The target is a DUF600 domain-containing protein from Caulobacter, possibly just one domain of it.

Target sequence: MADIDSPEGIYRHVGQALADSVAEPWSEIRLNIDVIDGSVGLTGDYTKTAGDVADLDVRKLDHTVSKALRNLHRLTASSAHEPWSKAVFSLKSDGAFDLKYDYAAA

Starting binder, a 115-residue nanobody: QLQLVESGGGLVQAGGSMRLSCAASRNVSHFWMGWHRQAPGKQRELVAKILGGGITYADSVKGRFTISRDNTKNTVYLQMNSLKVEDTAVYYCAAGEIGDSNPYWGQGTQVTVSS

Numbering is sequential along each chain, with no antibody scheme. The target site includes helical residues R12, G15, Q16 and A19, strand residues W26, L91, G95 and F97, and loop residues S93 and D94. All structures and effects on binding here are computed, not measured.

In the first template, CDR1 residue H30 rests on target Q16. In CDR2, K49, T56 and the G53 backbone hydrogen-bond to target D94, S93 and W26 respectively, while L51 sits against target A19 and L91. In CDR3, E97 forms a salt bridge with target R12, and I98 covers target G15, Q16, L91 and F97.

## Candidate 1

G to L at position 52 and T to F at position 56, both in CDR2, leave predicted binding essentially unchanged. Binder G52 only grazed target A19; in a shifted pose, L52 meets target W26, L91 and S93, with a backbone hydrogen bond to S93. However, binder F56 loses threonine's bond to that serine, and K49 leaves target D94. Gains and losses may cancel, and the template stays.

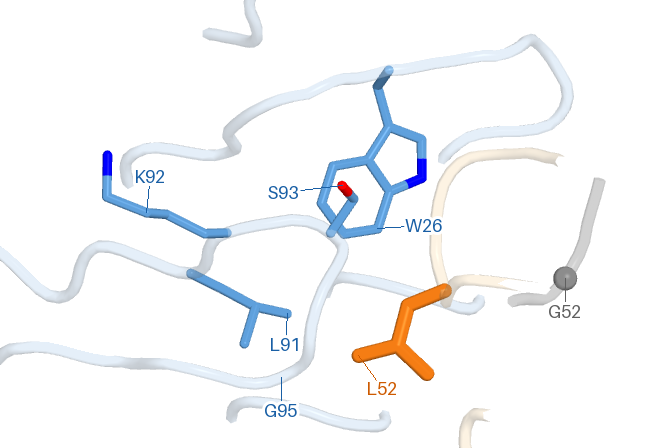
G to L at position 52 near target W26, L91 and S93, with the old binder laid onto the new pose (old side chain gray, new orange, target blue). These views use one predicted model apiece and draw its polar contacts as dashes; the discussion ignores those that don't recur across predictions.

## Candidate 2

With S to N at position 29 (CDR1) and G to M at position 54 (CDR2), computed binding goes down. Binder S29 lightly touched target Q16, and G54 skimmed target W26 and S93. The candidate has no reliable pose, and neither substitution can be singled out.

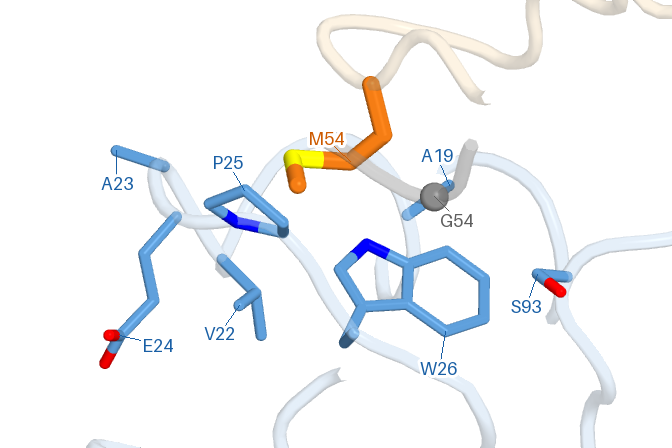
G to M at position 54, beside target P25, W26 and S93.

## Candidate 3

H to A at position 30 is predicted to be tolerated. Alanine still rests on target Q16, suggesting that this contact does not need a ring. Binder G99 gains a backbone hydrogen bond with target G95, while K49 loses its bond to target D94. With no net gain, the template keeps histidine.

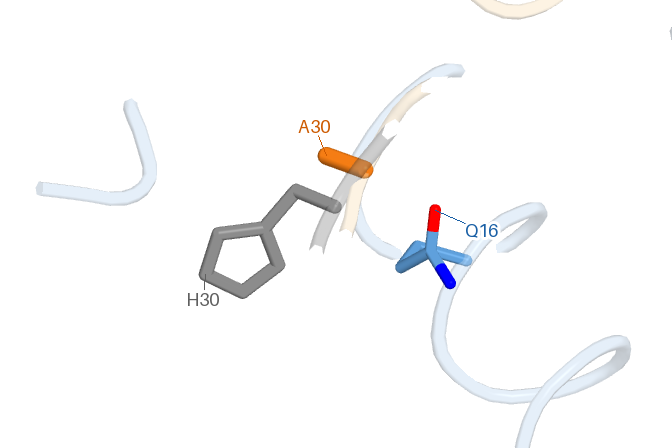
H to A at position 30, with target Q16.

## Candidate 4

L to F at position 51 reduces predicted binding. Leucine lay against target A19 and L91, whereas the candidate cannot be placed with confidence. A rigid ring may fit poorly between helix and strand, despite being hydrophobic.

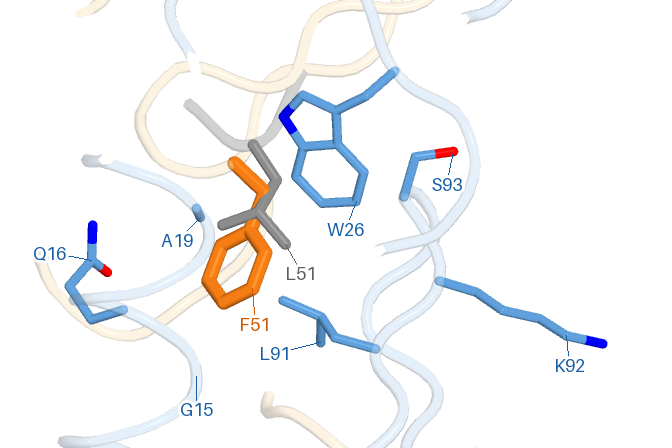
L to F at position 51, among target A19, W26 and L91.

## Candidate 5

L to G at position 51 is predicted to be damaging. Glycine removes the side chain that bridged target A19 and L91, and no dependable pose emerges. This space probably needs nonpolar filling.

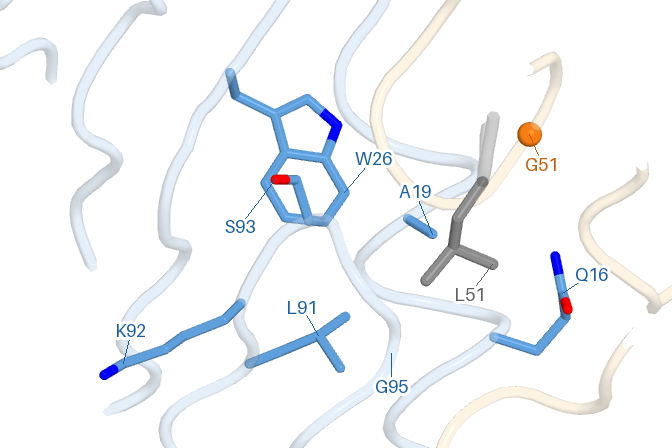
L to G at position 51, near target A19, W26 and L91.

## Candidate 6

For L to W at position 51, computed binding goes down. Leucine's contacts with target A19 and L91 give way to an uncertain pose. As with phenylalanine, excess bulk is a plausible cause.

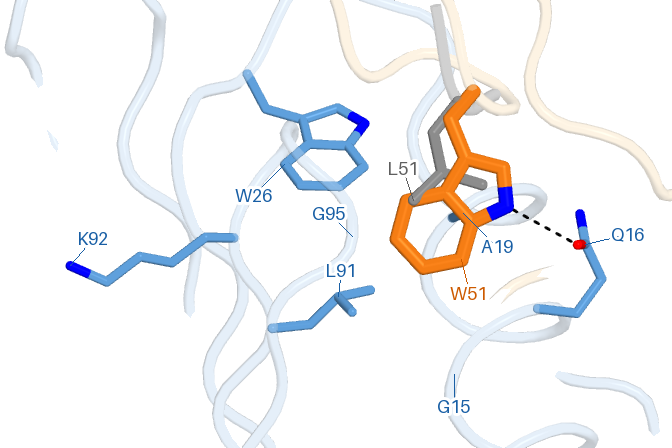
L to W at position 51, with target Q16, A19 and L91.

## Candidate 7

Predicted binding is reduced by H to F at position 30. Histidine and alanine both lay against target Q16, but phenylalanine yields no trustworthy placement. A larger, wholly nonpolar ring may suit this polar neighbour poorly.

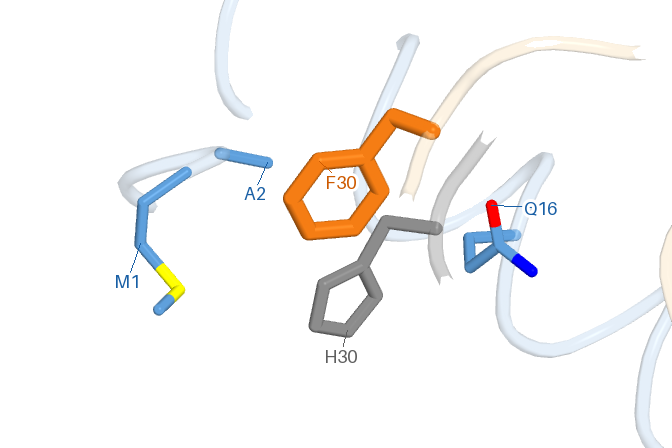
H to F at position 30, near target M1, A2 and Q16.

## Candidate 8

G to R at position 54 is predicted to be damaging. Glycine only brushed target W26 and S93, and arginine's contacts cannot be assigned reliably. The loop may lack room here, or need backbone angles that favor glycine.

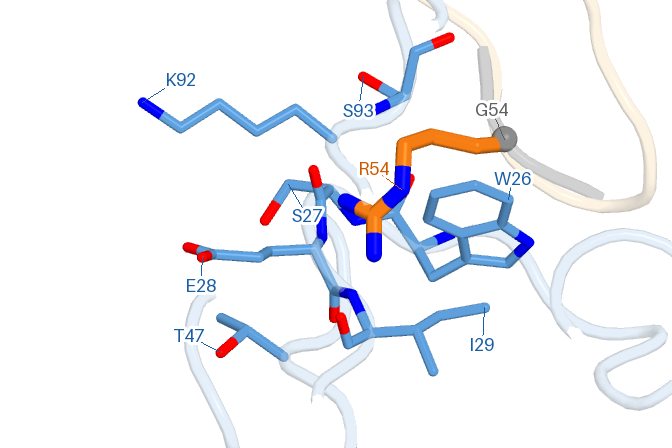
G to R at position 54, laid onto the earlier design's pose near target W26, K92 and S93.

## Candidate 9

G to K at position 54 reduces predicted binding. No convincing pose replaces glycine's light contact with target W26 and S93. Methionine, arginine and lysine all appear in poorer candidates, which suggests a problem of size or backbone shape more than charge.

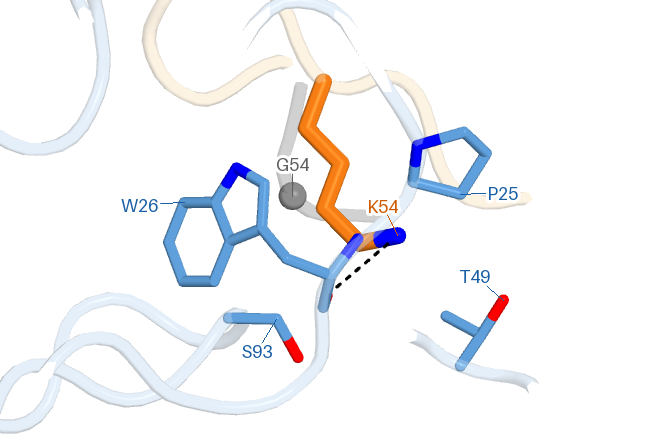
G to K at position 54, beside target P25, W26 and S93.

## Candidate 10

With L to Y at position 51, computed binding goes down. Leucine's fit against target A19 and L91 has no dependable counterpart in the candidate. Three aromatics and glycine all fare worse, so a medium aliphatic side chain seems to suit this spot.

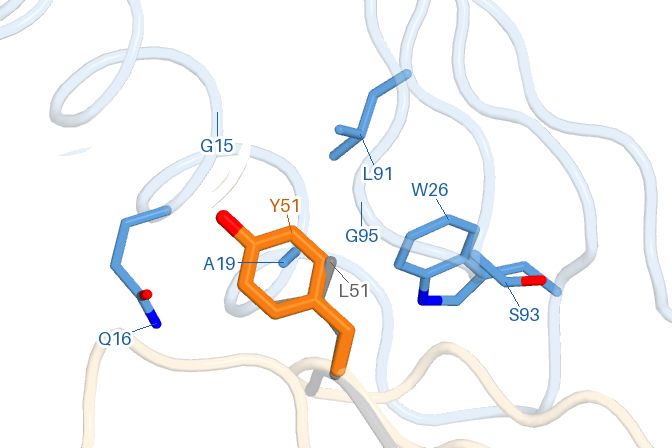
L to Y at position 51, among target A19, W26 and L91.

## Candidate 11

T to V at position 56 with G to Y at position 99, in CDR3, is predicted to be damaging. Valine lacks the hydroxyl that threonine offered target S93, and tyrosine adds bulk where glycine skimmed target G95 and F97. The pose is uncertain, and either substitution could be responsible.

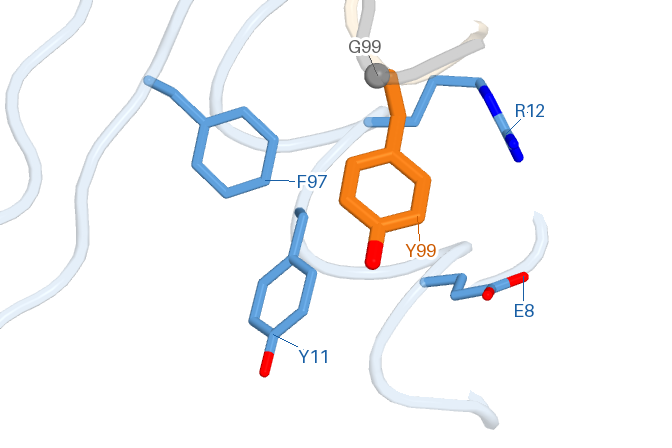
G to Y at position 99, near target E8, Y11, R12 and F97.

## Candidate 12

E to Q at position 97 improves predicted binding. Glutamine keeps glutamate's packing against target R12 but, being neutral, gives up the salt bridge. The contacts do not explain the gain, though the charge pair appears dispensable. This candidate becomes the template.

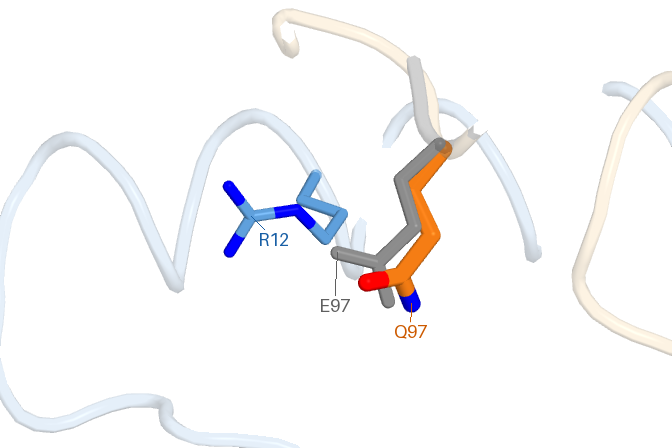
E to Q at position 97, with target R12.

## Candidate 13

G to R at position 53 is predicted to be advantageous. The backbone hydrogen bond with target W26 survives, and the new side chain lies along target loop residues A23 and E24. That added surface probably helps, and acidic E24 may suit a positive neighbour, although no salt bridge is seen. R53 joins Q97 in the template.

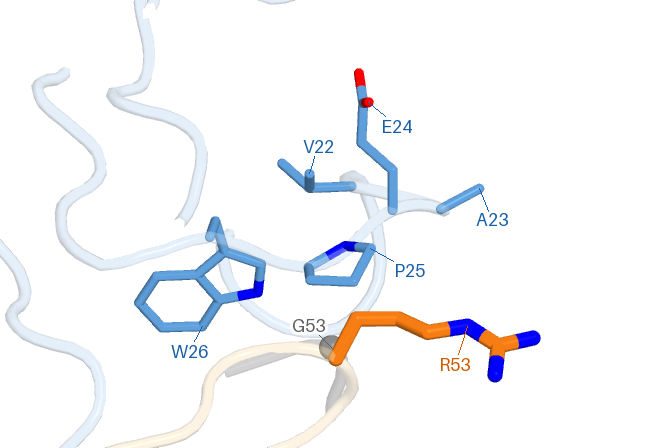
G to R at position 53, beside target A23, E24 and W26.

## Candidate 14

With I to L at position 98 and G to F at position 99, computed binding goes up. Binder L98 still covers target G15, Q16 and L91 and has a backbone hydrogen bond to R12, but it leaves target F97. Where glycine made little contact, binder F99 nestles against target Y11, R12, F89, L91 and F97. Binder H30 also gains a hydrogen bond to target D20.

Filling this largely aromatic patch is a likely reason for the gain, although the substitutions are not tested separately. Both enter the template.

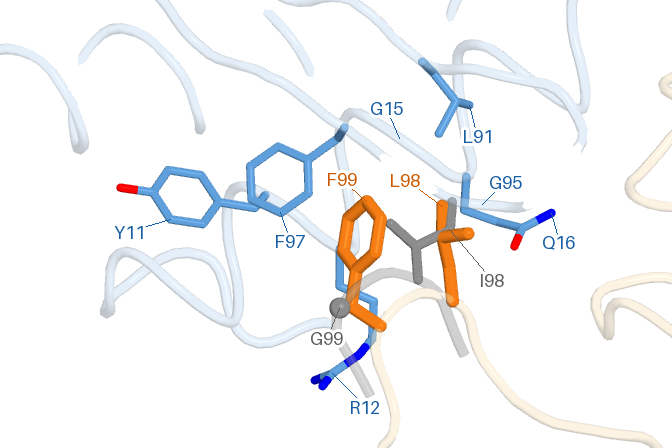
I to L at position 98 and G to F at position 99, among target Y11, R12, Q16, L91 and F97.

## Candidate 15

G to A at position 52 with L to F at position 98 sharply reduces predicted binding. Binder G52 grazed target A19, and L98 fitted against target G15, Q16 and L91; the candidate has no credible pose. Since leucine at position 52 is tolerated in candidate 1, crowding by the ring seems the likelier cause. That earlier pose shifted, however, so alanine may share the blame. The template stays.

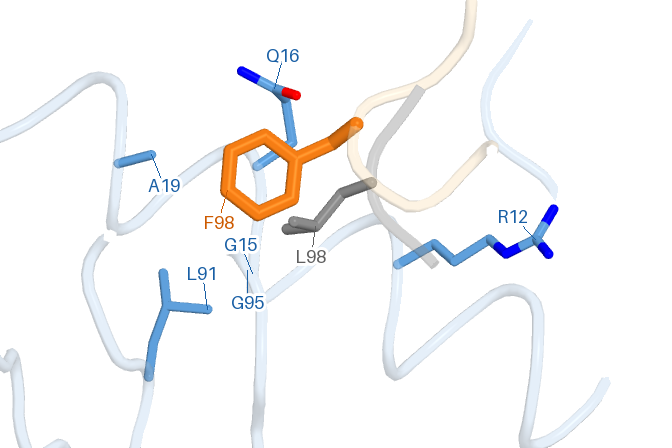
L to F at position 98, near target G15, Q16 and L91.

## Candidate 16

T to N at position 56 with F to G at position 99 is predicted to be severely damaging. Binder N56 still touches target D94 but loses threonine's hydrogen bonds to S93 and the D94 backbone. Binder G99 vacates the aromatic patch and only brushes target E8, R12 and F97. Both losses may matter, and a new salt bridge from binder D100 to target R12 does not make up for them. Neither substitution is kept.

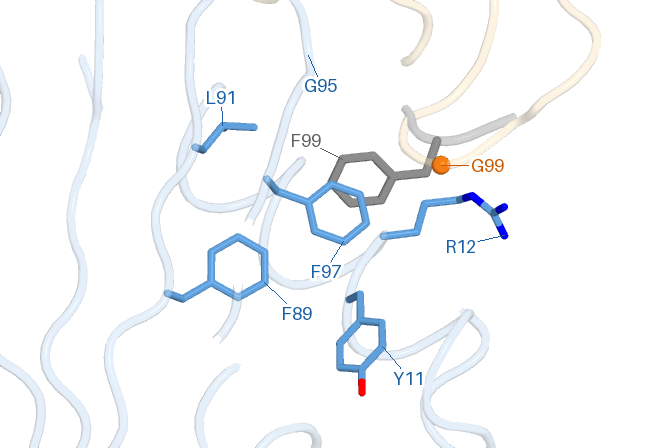
F to G at position 99, with target Y11, R12, F89, L91 and F97.

## Final design

The best design is candidate 14, which carries G to R at position 53, E to Q at position 97, I to L at position 98 and G to F at position 99. Its predicted binding is greatly improved over the start, with moderate confidence in the modelled interface.

Final sequence: QLQLVESGGGLVQAGGSMRLSCAASRNVSHFWMGWHRQAPGKQRELVAKILGRGITYADSVKGRFTISRDNTKNTVYLQMNSLKVEDTAVYYCAAGQLFDSNPYWGQGTQVTVSS

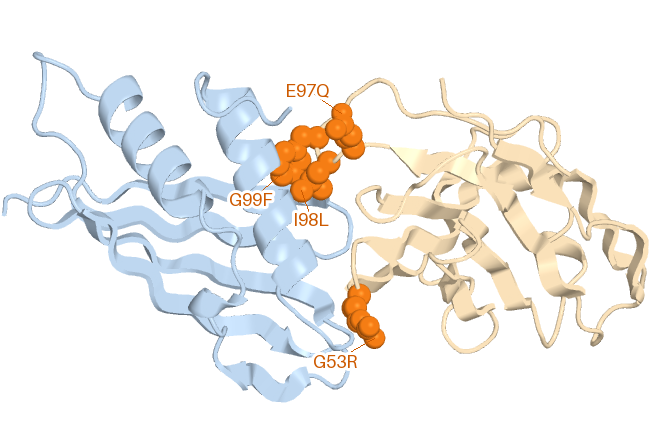
The whole final complex, with the target pale blue, the binder pale orange and side chains that differ from the start as orange spheres.

## What the target wants

The predictions favor a hydrophobic core between the target's helix and strands: leucines at binder positions 51 and 98, both against target L91, and phenylalanine at position 99 against target Y11, F89 and F97. Support for the last two comes only from paired substitutions.

Around that core, they favor neutral glutamine at position 97 beside target R12, and arginine at position 53 along target A23 and E24. Hydrogen bonds complete the modelled interface, from the backbones of binder R53 and I55 to target W26, from K49 and T56 to the target's S93–D94 loop, and from H30 to target D20.

The predictions argue against aromatics or glycine at position 51, long side chains in place of glycine at position 54, and phenylalanine at position 30. Less certainly, they disfavor phenylalanine at position 98, and losing the ring at position 99 or the threonine at position 56.